# Designing a minibinder against a bacterial DUF4314 domain-containing protein

Target sequence: MPVNEWERLGRQAKVIKQRYPKGTQVCLGHMEGENDMPSGLKGTVSFVDDIGQIFVSWENGRSLPLNTEVDSFQVVSRPKKERDGFSR

Starting binder sequence: GKLDFEKILKAVEEALKNKEEKIVKIPVPSKNAEIELKIKDGVIEFRIYQTDENGNPLEPPEPKAKVWLMGARRLVKLLVKVLERILGI

A model of the two together, with the target as the first chain:
């Protein structure tokens, strides 16, 4: 039985932060309320905020966030931990 | 009661015209609560205070969250849904 909706929000945002780390590549399905954001547009995740907005640098130059509750998108690729040989 | 989306949107848009920190307070008497939005540099930090029947804040207000403004109407839509969920309205 949920006791505190603040705790629920925090857990949801933490899951989103873990699922979509910086460098995750995404492909837009539909972005609610943004008719000039075409389906199929690709972008790279920059960060996820405290309420679960996924900030993306889209290939068209925009930085609009995704909201998992109302927008649709697919992951194209995920970053690999330290696999690019950077720093060691 | 549901929050007044257009009133909140206007307040956020007005606050964005200034470089200094702006504080927007939104009373929710039906829940003995007040929402506080601190807006600076495209970032909103929000908190929800419990209040007494006269609207005076009760201590302490917790917790808080930060959101980024990249499209005011779109952000305010999400923020209002989040706030209503937290407050049970």
């Amino acid at each position: 039985m949920p006791v505190n909706e603040w705790e629920r929000l925090g857990r949801q945002a933490k899951v989103i932060k873990q699922r979509y780390p910086k460098g995750t590549q995404v492909c837009l399905g539909h972005m609610e309320g943004e008719n000039d954001m075409p389906s199929g547009l690709k972008g790279t995740v920059s960060f996820v905020d405290d309420i679960g907005q996924i900030f993306v640098s889209w290939e068209n130059g925009r930085s609009l966030p995704l909201n998992t509750e109302v927008d649709s998108f697919q992951v194209v690729s995920r970053p690999k931990k330290e696999r690019d040989g950077f720093s060691r | 009661g549901k929050l007044d989306f257009e009133k909140i949107l206007k307040a956020v848009e007005e606050a964005l015209k200034n470089k200094e920190e702006k504080i927007v307070k939104i009373p929710v008497p039906s829940k003995n609560a007040e929402i506080e939005l601190k807006i600076k540099d495209g970032v909103i930090e929000f908190r929800i205070y419990q209040t007494d029947e006269n609207g005076n804040p009760l201590e302490p207000p917790e917790p808080k969250a930060k959101v980024w403004l990249m499209g005011a109407r779109r952000l305010v839509k999400l923020l209002v849904k989040v706030l209503e969920r937290i407050l049970g309205i």

All structures and binding effects described here were predicted rather than measured, and may be mistaken.

## 1. Binder position 75

The first step put threonine in place of Leu75, a helix 2 residue that only grazed target Gln53. Judged against the starting design, the variant's predicted hold was far firmer, and the change was kept. Thr75 lay against Gln53 and hydrogen-bonded to it, suggesting that a small hydroxyl-bearing side chain suited this polar amide better than a hydrocarbon.

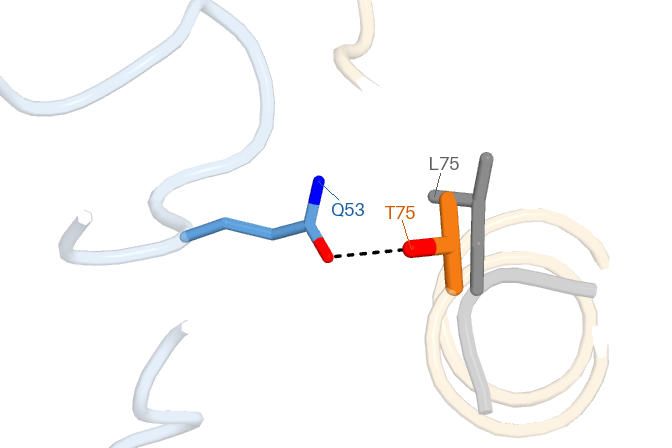
Threonine (orange) in place of Leu75 (gray), beside target Gln53 (blue). Dashes in these pictures mark polar contacts in a single prediction; the text counts only contacts that most of the models share.

## 2. Binder positions 64 and 74

Leucine went in place of Lys64 on strand 4, and aspartate in place of Arg74 on helix 2. Lys64 had brushed target Trp6. Arg74 had touched the target's Met31 and Glu34, hydrogen-bonded to its backbone at Glu32 and Pro65, and formed a salt bridge with its Asp71.

Placed in the best design so far, the pair shifted predicted binding very unfavorably and was dropped. No reliable bound arrangement emerged, so repulsion between aspartate and this acidic patch was only a plausible guess.

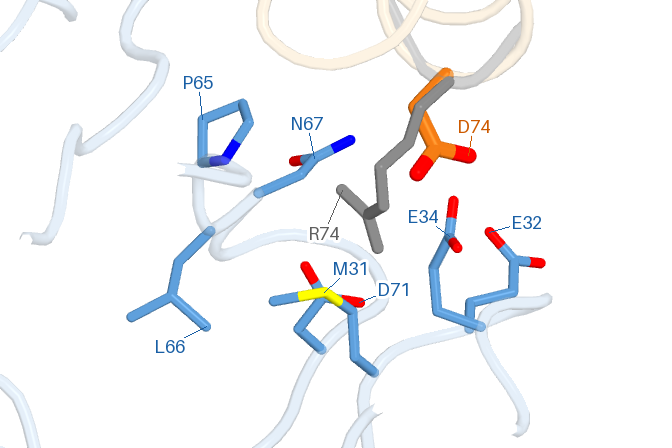
Aspartate in place of Arg74, overlaid on the earlier pose near target Glu32, Glu34 and Asp71.

## 3. Binder position 66

Leucine was tried in place of Lys66, a strand 4 residue whose backbone hydrogen-bonded to target Asp50. The variant was predicted to associate about as readily as the best design so far, and lysine stayed. Leu66 made the same bonds, presumably because they required only main-chain atoms.

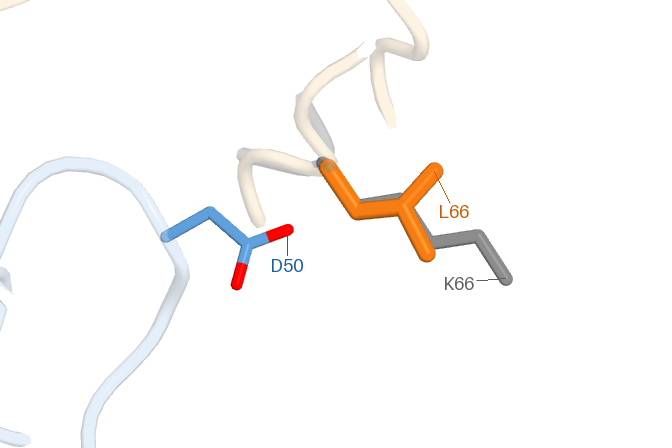
Leucine in place of Lys66, beside target Asp50.

## 4. Binder positions 60 and 63

This step put threonine in place of Pro60, a loop residue without lasting target contact, and arginine in place of Pro63, which rested on target Trp6 from strand 4. The mutant's computed binding was enhanced, and both changes were carried forward.

Arg63 still met Trp6 and added a salt bridge to target Glu7, while Thr60 found no stable partner. The charge pair was the likelier cause, although neither change was tested alone.

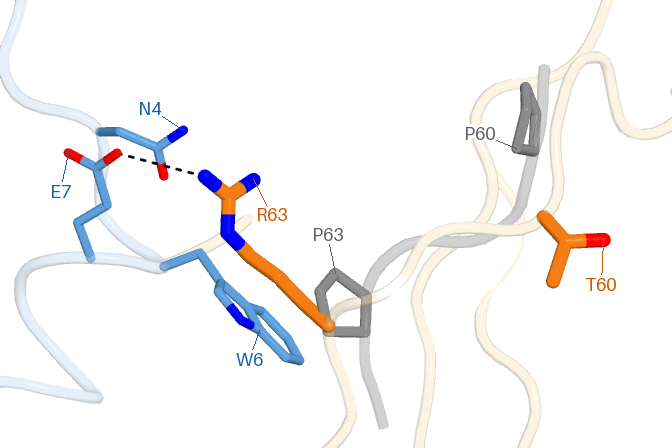
Arginine in place of Pro63 and threonine in place of Pro60, with target Asn4, Trp6 and Glu7.

## 5. Binder positions 63 and 81

Alanine in place of Arg63 came with arginine in place of Lys81 on helix 2. Arg63 had engaged target Trp6 and Glu7, whereas Lys81 had scarcely reached target Val70. Against the best design so far, the modelled hold was far looser, and neither change was kept.

Ala63 still touched Trp6, and Arg81 paired with target Glu69. Losing the Glu7 bridge and binder Ile48's contact with Trp6 may have outweighed that gain.

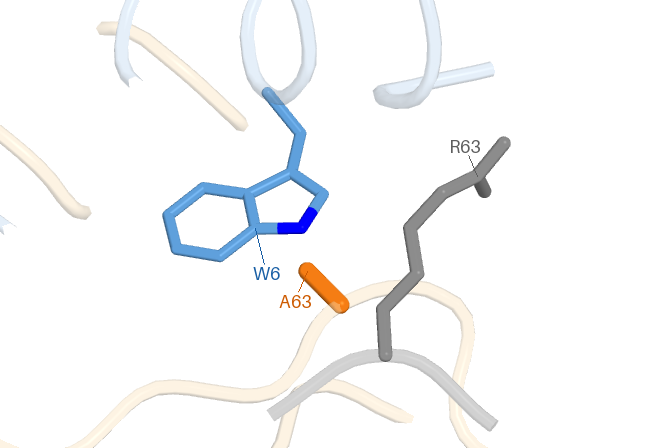
Alanine in place of Arg63 near target Trp6, with the earlier binder overlaid on the new pose.

## 6. Binder positions 46 and 82

Glutamine went in place of Phe46 on strand 3, and alanine in place of Val82 on helix 2. Phe46 had lain against target Trp6 and Ile51, and Val82 against target Leu9 and Ile51. In the best design so far, these changes moved predicted binding sharply downward and were discarded.

Gln46 still met Trp6, but Ala82 hardly reached its neighbors, and binder Lys66 and Trp68 lost backbone hydrogen bonds. Together, a more polar residue and a smaller one probably covered this hydrophobic patch poorly.

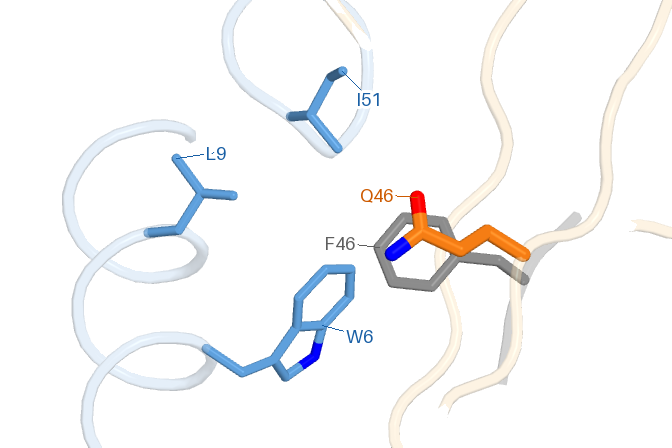
Glutamine in place of Phe46, with target Trp6, Leu9 and Ile51.

## 7. Binder position 75

Proline was put in place of Thr75, the hydrogen-bonding partner of target Gln53. The variant was expected to associate far less readily than the best design so far, so threonine remained. Pro75 only skimmed Gln53, and binder Ile48 lost contact with target Trp6. Proline lacks a hydroxyl and can distort a helix, and either could have contributed.

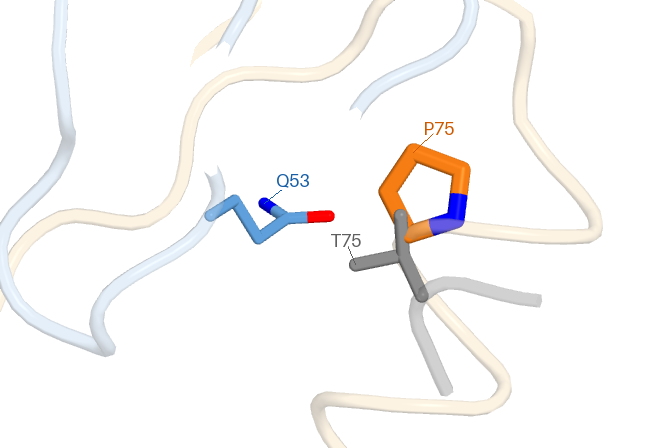
Proline in place of Thr75, beside target Gln53.

## 8. Binder positions 60 and 70

Two loop changes came together: phenylalanine in place of Thr60, which had no regular partner, and aspartate in place of Met70, which touched target Phe55. Predicted binding was enhanced in this mutant, which became the best design so far.

Phe60 settled against target Pro2, Val3 and Trp6, and Asp70 formed a salt bridge with target Arg62. The binder also shifted: its Phe46 reached target Leu9, its Pro61 and Arg63 hydrogen-bonded to Trp6, and its Lys66 released target Asp50. Both the nonpolar contact and the charge pair plausibly helped.

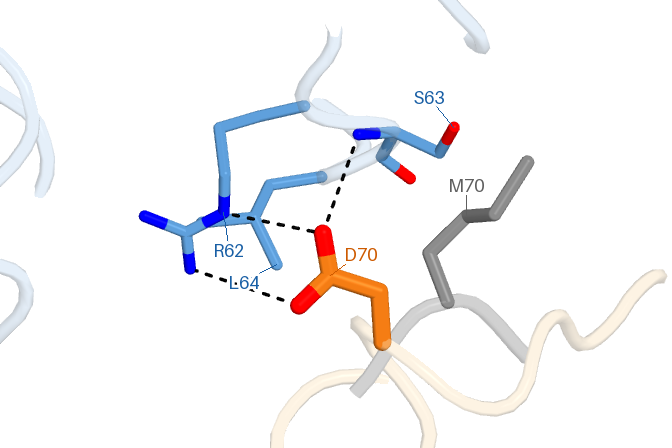
Aspartate in place of Met70 near target Arg62, Ser63 and Leu64, with the earlier binder overlaid on the new pose.

## 9. Binder position 60

Asparagine went in place of Phe60, whose ring had covered target Pro2, Val3 and Trp6. Compared with the best design so far, the computed hold was looser, and phenylalanine was retained. Asn60 made no persistent contact, and binder Phe46 and Leu79 lost target Leu9 and Ile51, respectively. A short polar amide seemed a poor match for the nonpolar surface under the ring.

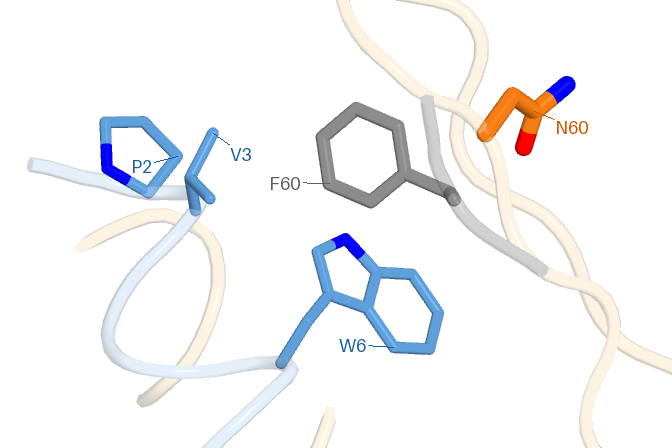
Asparagine in place of Phe60, with target Pro2, Val3 and Trp6.

## 10. Binder positions 70 and 87

Methionine in place of Asp70 accompanied phenylalanine in place of Leu87 on helix 2. Asp70 had paired with target Arg62, and Leu87 had touched target Pro2. Introduced into the best design so far, the changes shifted predicted binding unfavorably and were set aside.

The binder moved, with Met70 against target Phe55 and Ser63, Phe87 lacking a consistent partner, and Phe60 leaving target Pro2 and Val3. Either the missing salt bridge or the lost nonpolar contacts could have been responsible.

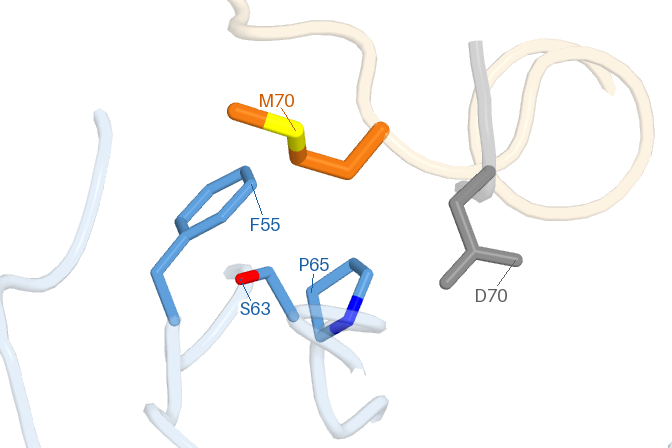
Methionine in place of Asp70 near target Phe55, Ser63 and Pro65, with the earlier binder overlaid on the new pose.

## 11. Binder positions 63 and 70

This step put isoleucine in place of Arg63 and leucine in place of Asp70, the partner of target Arg62. By now Arg63 hydrogen-bonded to the backbone of target Trp6 and lay against target Trp6, Leu9 and Asp50. The variant was modelled as associating far less readily than the best design so far and was dropped.

Ile63 kept only the packing with Trp6 and Leu9, while Leu70 grazed target Leu64. The likely cost was that hydrocarbon side chains could supply neither the hydrogen bond nor the salt bridge.

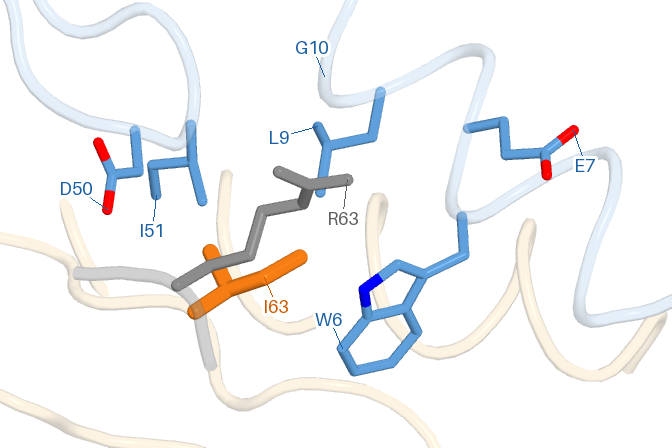
Isoleucine in place of Arg63, with target Trp6, Leu9 and Asp50.

## 12. Binder positions 59 and 65

Tyrosine went in place of Glu59, a loop residue brushing target Val3, and arginine in place of Ala65, which met target Ile51 from strand 4. The mutant's predicted binding was greatly diminished, and neither change was adopted.

Tyr59 found no lasting contact. Arg65 touched target Trp6 and Asp50 and hydrogen-bonded to the Trp6 backbone, but binder Lys66 lost its backbone bonds to target Asp49 and Gln53. The bulky arginine may have displaced its neighbor.

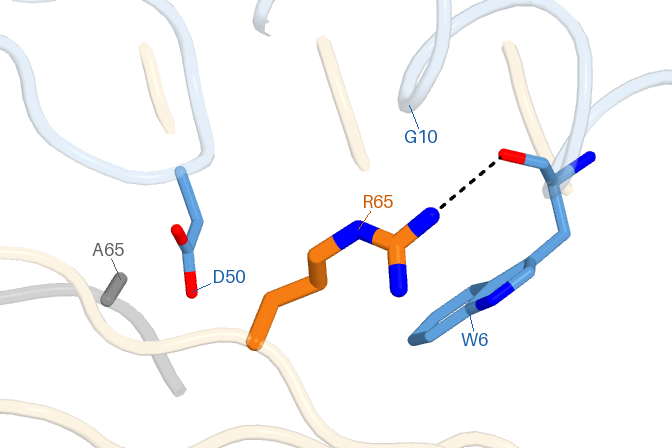
Arginine in place of Ala65 near target Trp6, Gly10 and Asp50, with the earlier binder overlaid on the new pose.

## 13. Binder positions 64 and 74

Methionine was put in place of both Lys64, whose backbone now bonded to target Asp50, and Arg74, which engaged the target's acidic patch at Glu32, Glu34 and Asp71. Judged against the best design so far, the predicted hold was much looser, so both original residues stayed.

Met64 merely brushed target Trp6, and Met74 hardly reached Glu32 and Glu34. Methionine lacks arginine's charge and side-chain hydrogen-bond donors, which probably mattered, though the lost Asp50 bonds could have too.

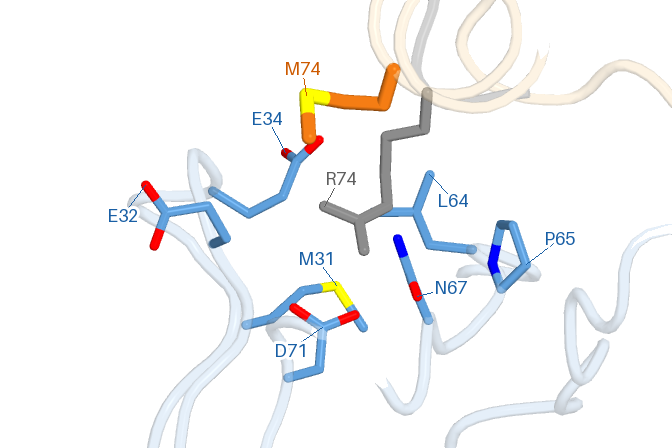
Methionine in place of Arg74, with target Glu32, Glu34 and Asp71.

## 14. Binder positions 66 and 86

Leucine went in place of both Lys66 and Ile86. Lys66 now lay on target Phe47 and Phe55, its backbone bonded to target Asp49 and Gln53. Ile86, on helix 2, touched target Pro2, Glu5 and Trp6. Placed in the best design so far, the pair shifted computed binding unfavorably and was not kept.

Leu66 met target Ile51 instead, and Leu86 lost Pro2. Leucine at 66 had been neutral in step 3, so either the newer pose made lysine more useful or the altered branching at 86 carried a cost.

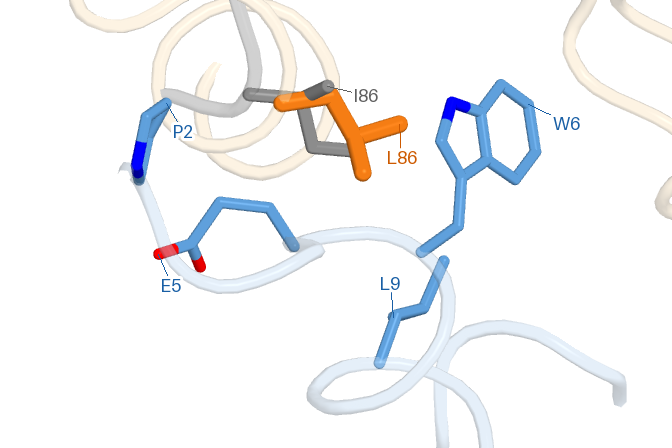
Leucine in place of Ile86, with target Pro2, Glu5, Trp6 and Leu9.

## 15. Binder positions 47 and 74

Tryptophan in place of Arg47 came with proline in place of Arg74. Arg47, on strand 3, had skimmed target Trp6, while Arg74 had engaged the target's acidic patch. The variant was predicted to associate less readily than the best design so far and was left behind.

Trp47 likewise only skimmed Trp6, and Pro74 kept just a faint contact with target Glu34. Losing Arg74's polar network again offered the simplest explanation.

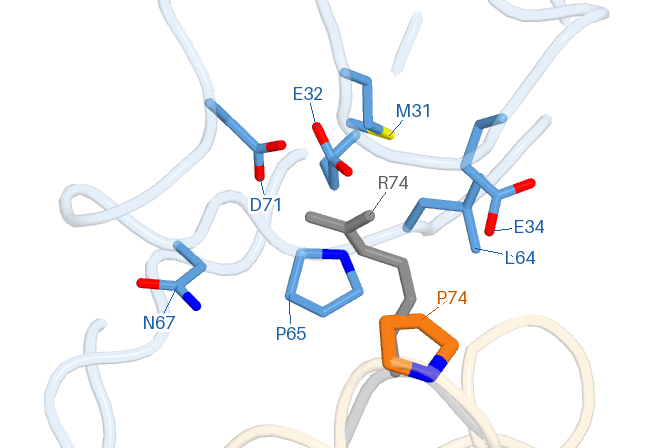
Proline in place of Arg74, with target Glu32, Glu34 and Asp71.

## 16. Binder position 63

Tyrosine was tried in place of Arg63, which touched target Trp6, Leu9 and Asp50. Modelled binding was diminished in this mutant, and arginine stayed. Tyr63 preserved the hydrogen bond to the Trp6 backbone and met target Trp6, Leu9 and Gly10, but not Asp50. Binder Phe46, Pro61 and Leu79 also lost contacts. A flexible, positive side chain may have fitted better beside the acidic Asp50.

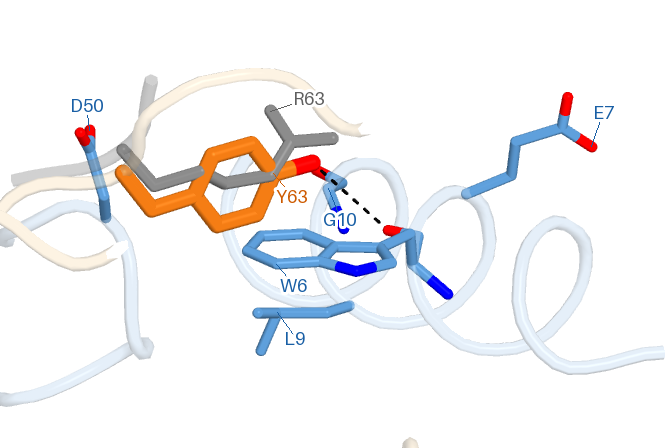
Tyrosine in place of Arg63, with target Trp6, Leu9, Gly10 and Asp50.

## 17. Binder position 60

Tryptophan went in place of Phe60, which rested on target Pro2, Val3 and Trp6. Relative to the best design so far, the expected hold was looser, and the change was dropped. Trp60 touched target Asn4 and Trp6 but left Pro2 and Val3, and binder Ile86 also lost Pro2. Ring size and shape apparently mattered, beyond aromatic character alone.

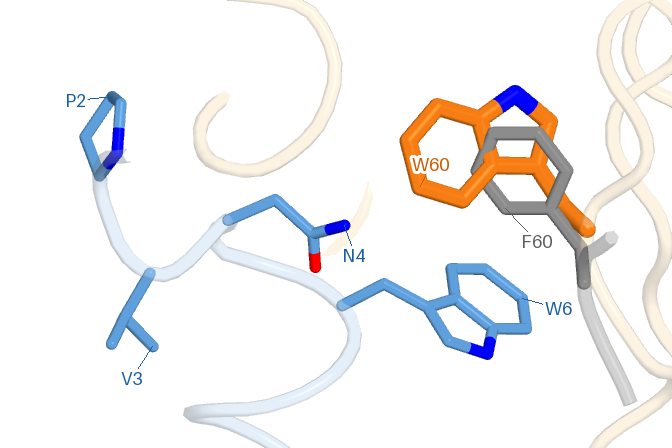
Tryptophan in place of Phe60, with target Pro2, Val3, Asn4 and Trp6.

## What the predictions favored

The best design overall came from step 8 and was predicted to bind far better than the start, with a confidently modelled interface. It carried phenylalanine in place of Pro60, arginine in place of Pro63, aspartate in place of Met70 and threonine in place of Leu75.

Final binder sequence: GKLDFEKILKAVEEALKNKEEKIVKIPVPSKNAEIELKIKDGVIEFRIYQTDENGNPLEFPERKAKVWLDGARRTVKLLVKVLERILGI

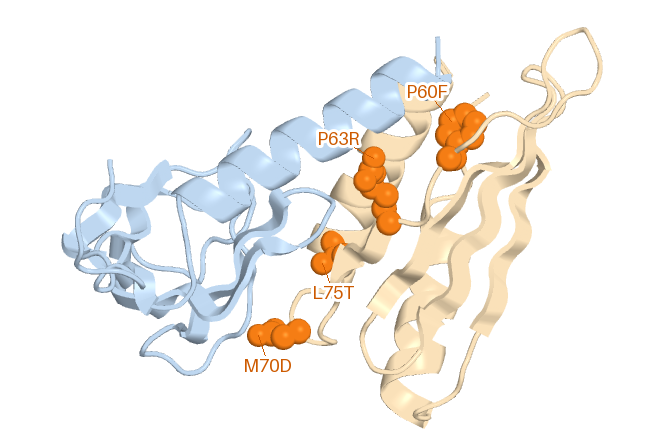
The final complex, with the target pale blue, the binder pale orange and side chains differing from the start as orange spheres.

The predictions favored nonpolar cover for target Pro2, Val3, Trp6, Leu9 and Ile51, supplied by binder Phe46, Ile48, Phe60 and Ala65 and by Leu78, Leu79, Val82, Ile86 and Leu87 along helix 2. At position 60, phenylalanine outperformed both asparagine and the larger tryptophan.

Around that patch, they favored matched polar partners: binder Thr75 for target Gln53, binder Arg63 for the target's Trp6 backbone and Asp50, binder Asp70 for target Arg62, and binder Arg74 for the acidic patch around target Asp71. Single changes supported the choices at 60, 63 and 75, whereas the evidence for 70 and 74 came only from paired changes. The backbones of binder Lys64 and Lys66 added bonds to target Asp49, Asp50 and Gln53, and binder Arg85, never varied, paired with target Glu69.

The predictions argued against proline at binder position 75 and tyrosine at 63. Less directly, they disfavored removing the charges at 70 or 74, adding bulk at 65, and making the hydrophobic contacts at 46 and 82 more polar or smaller.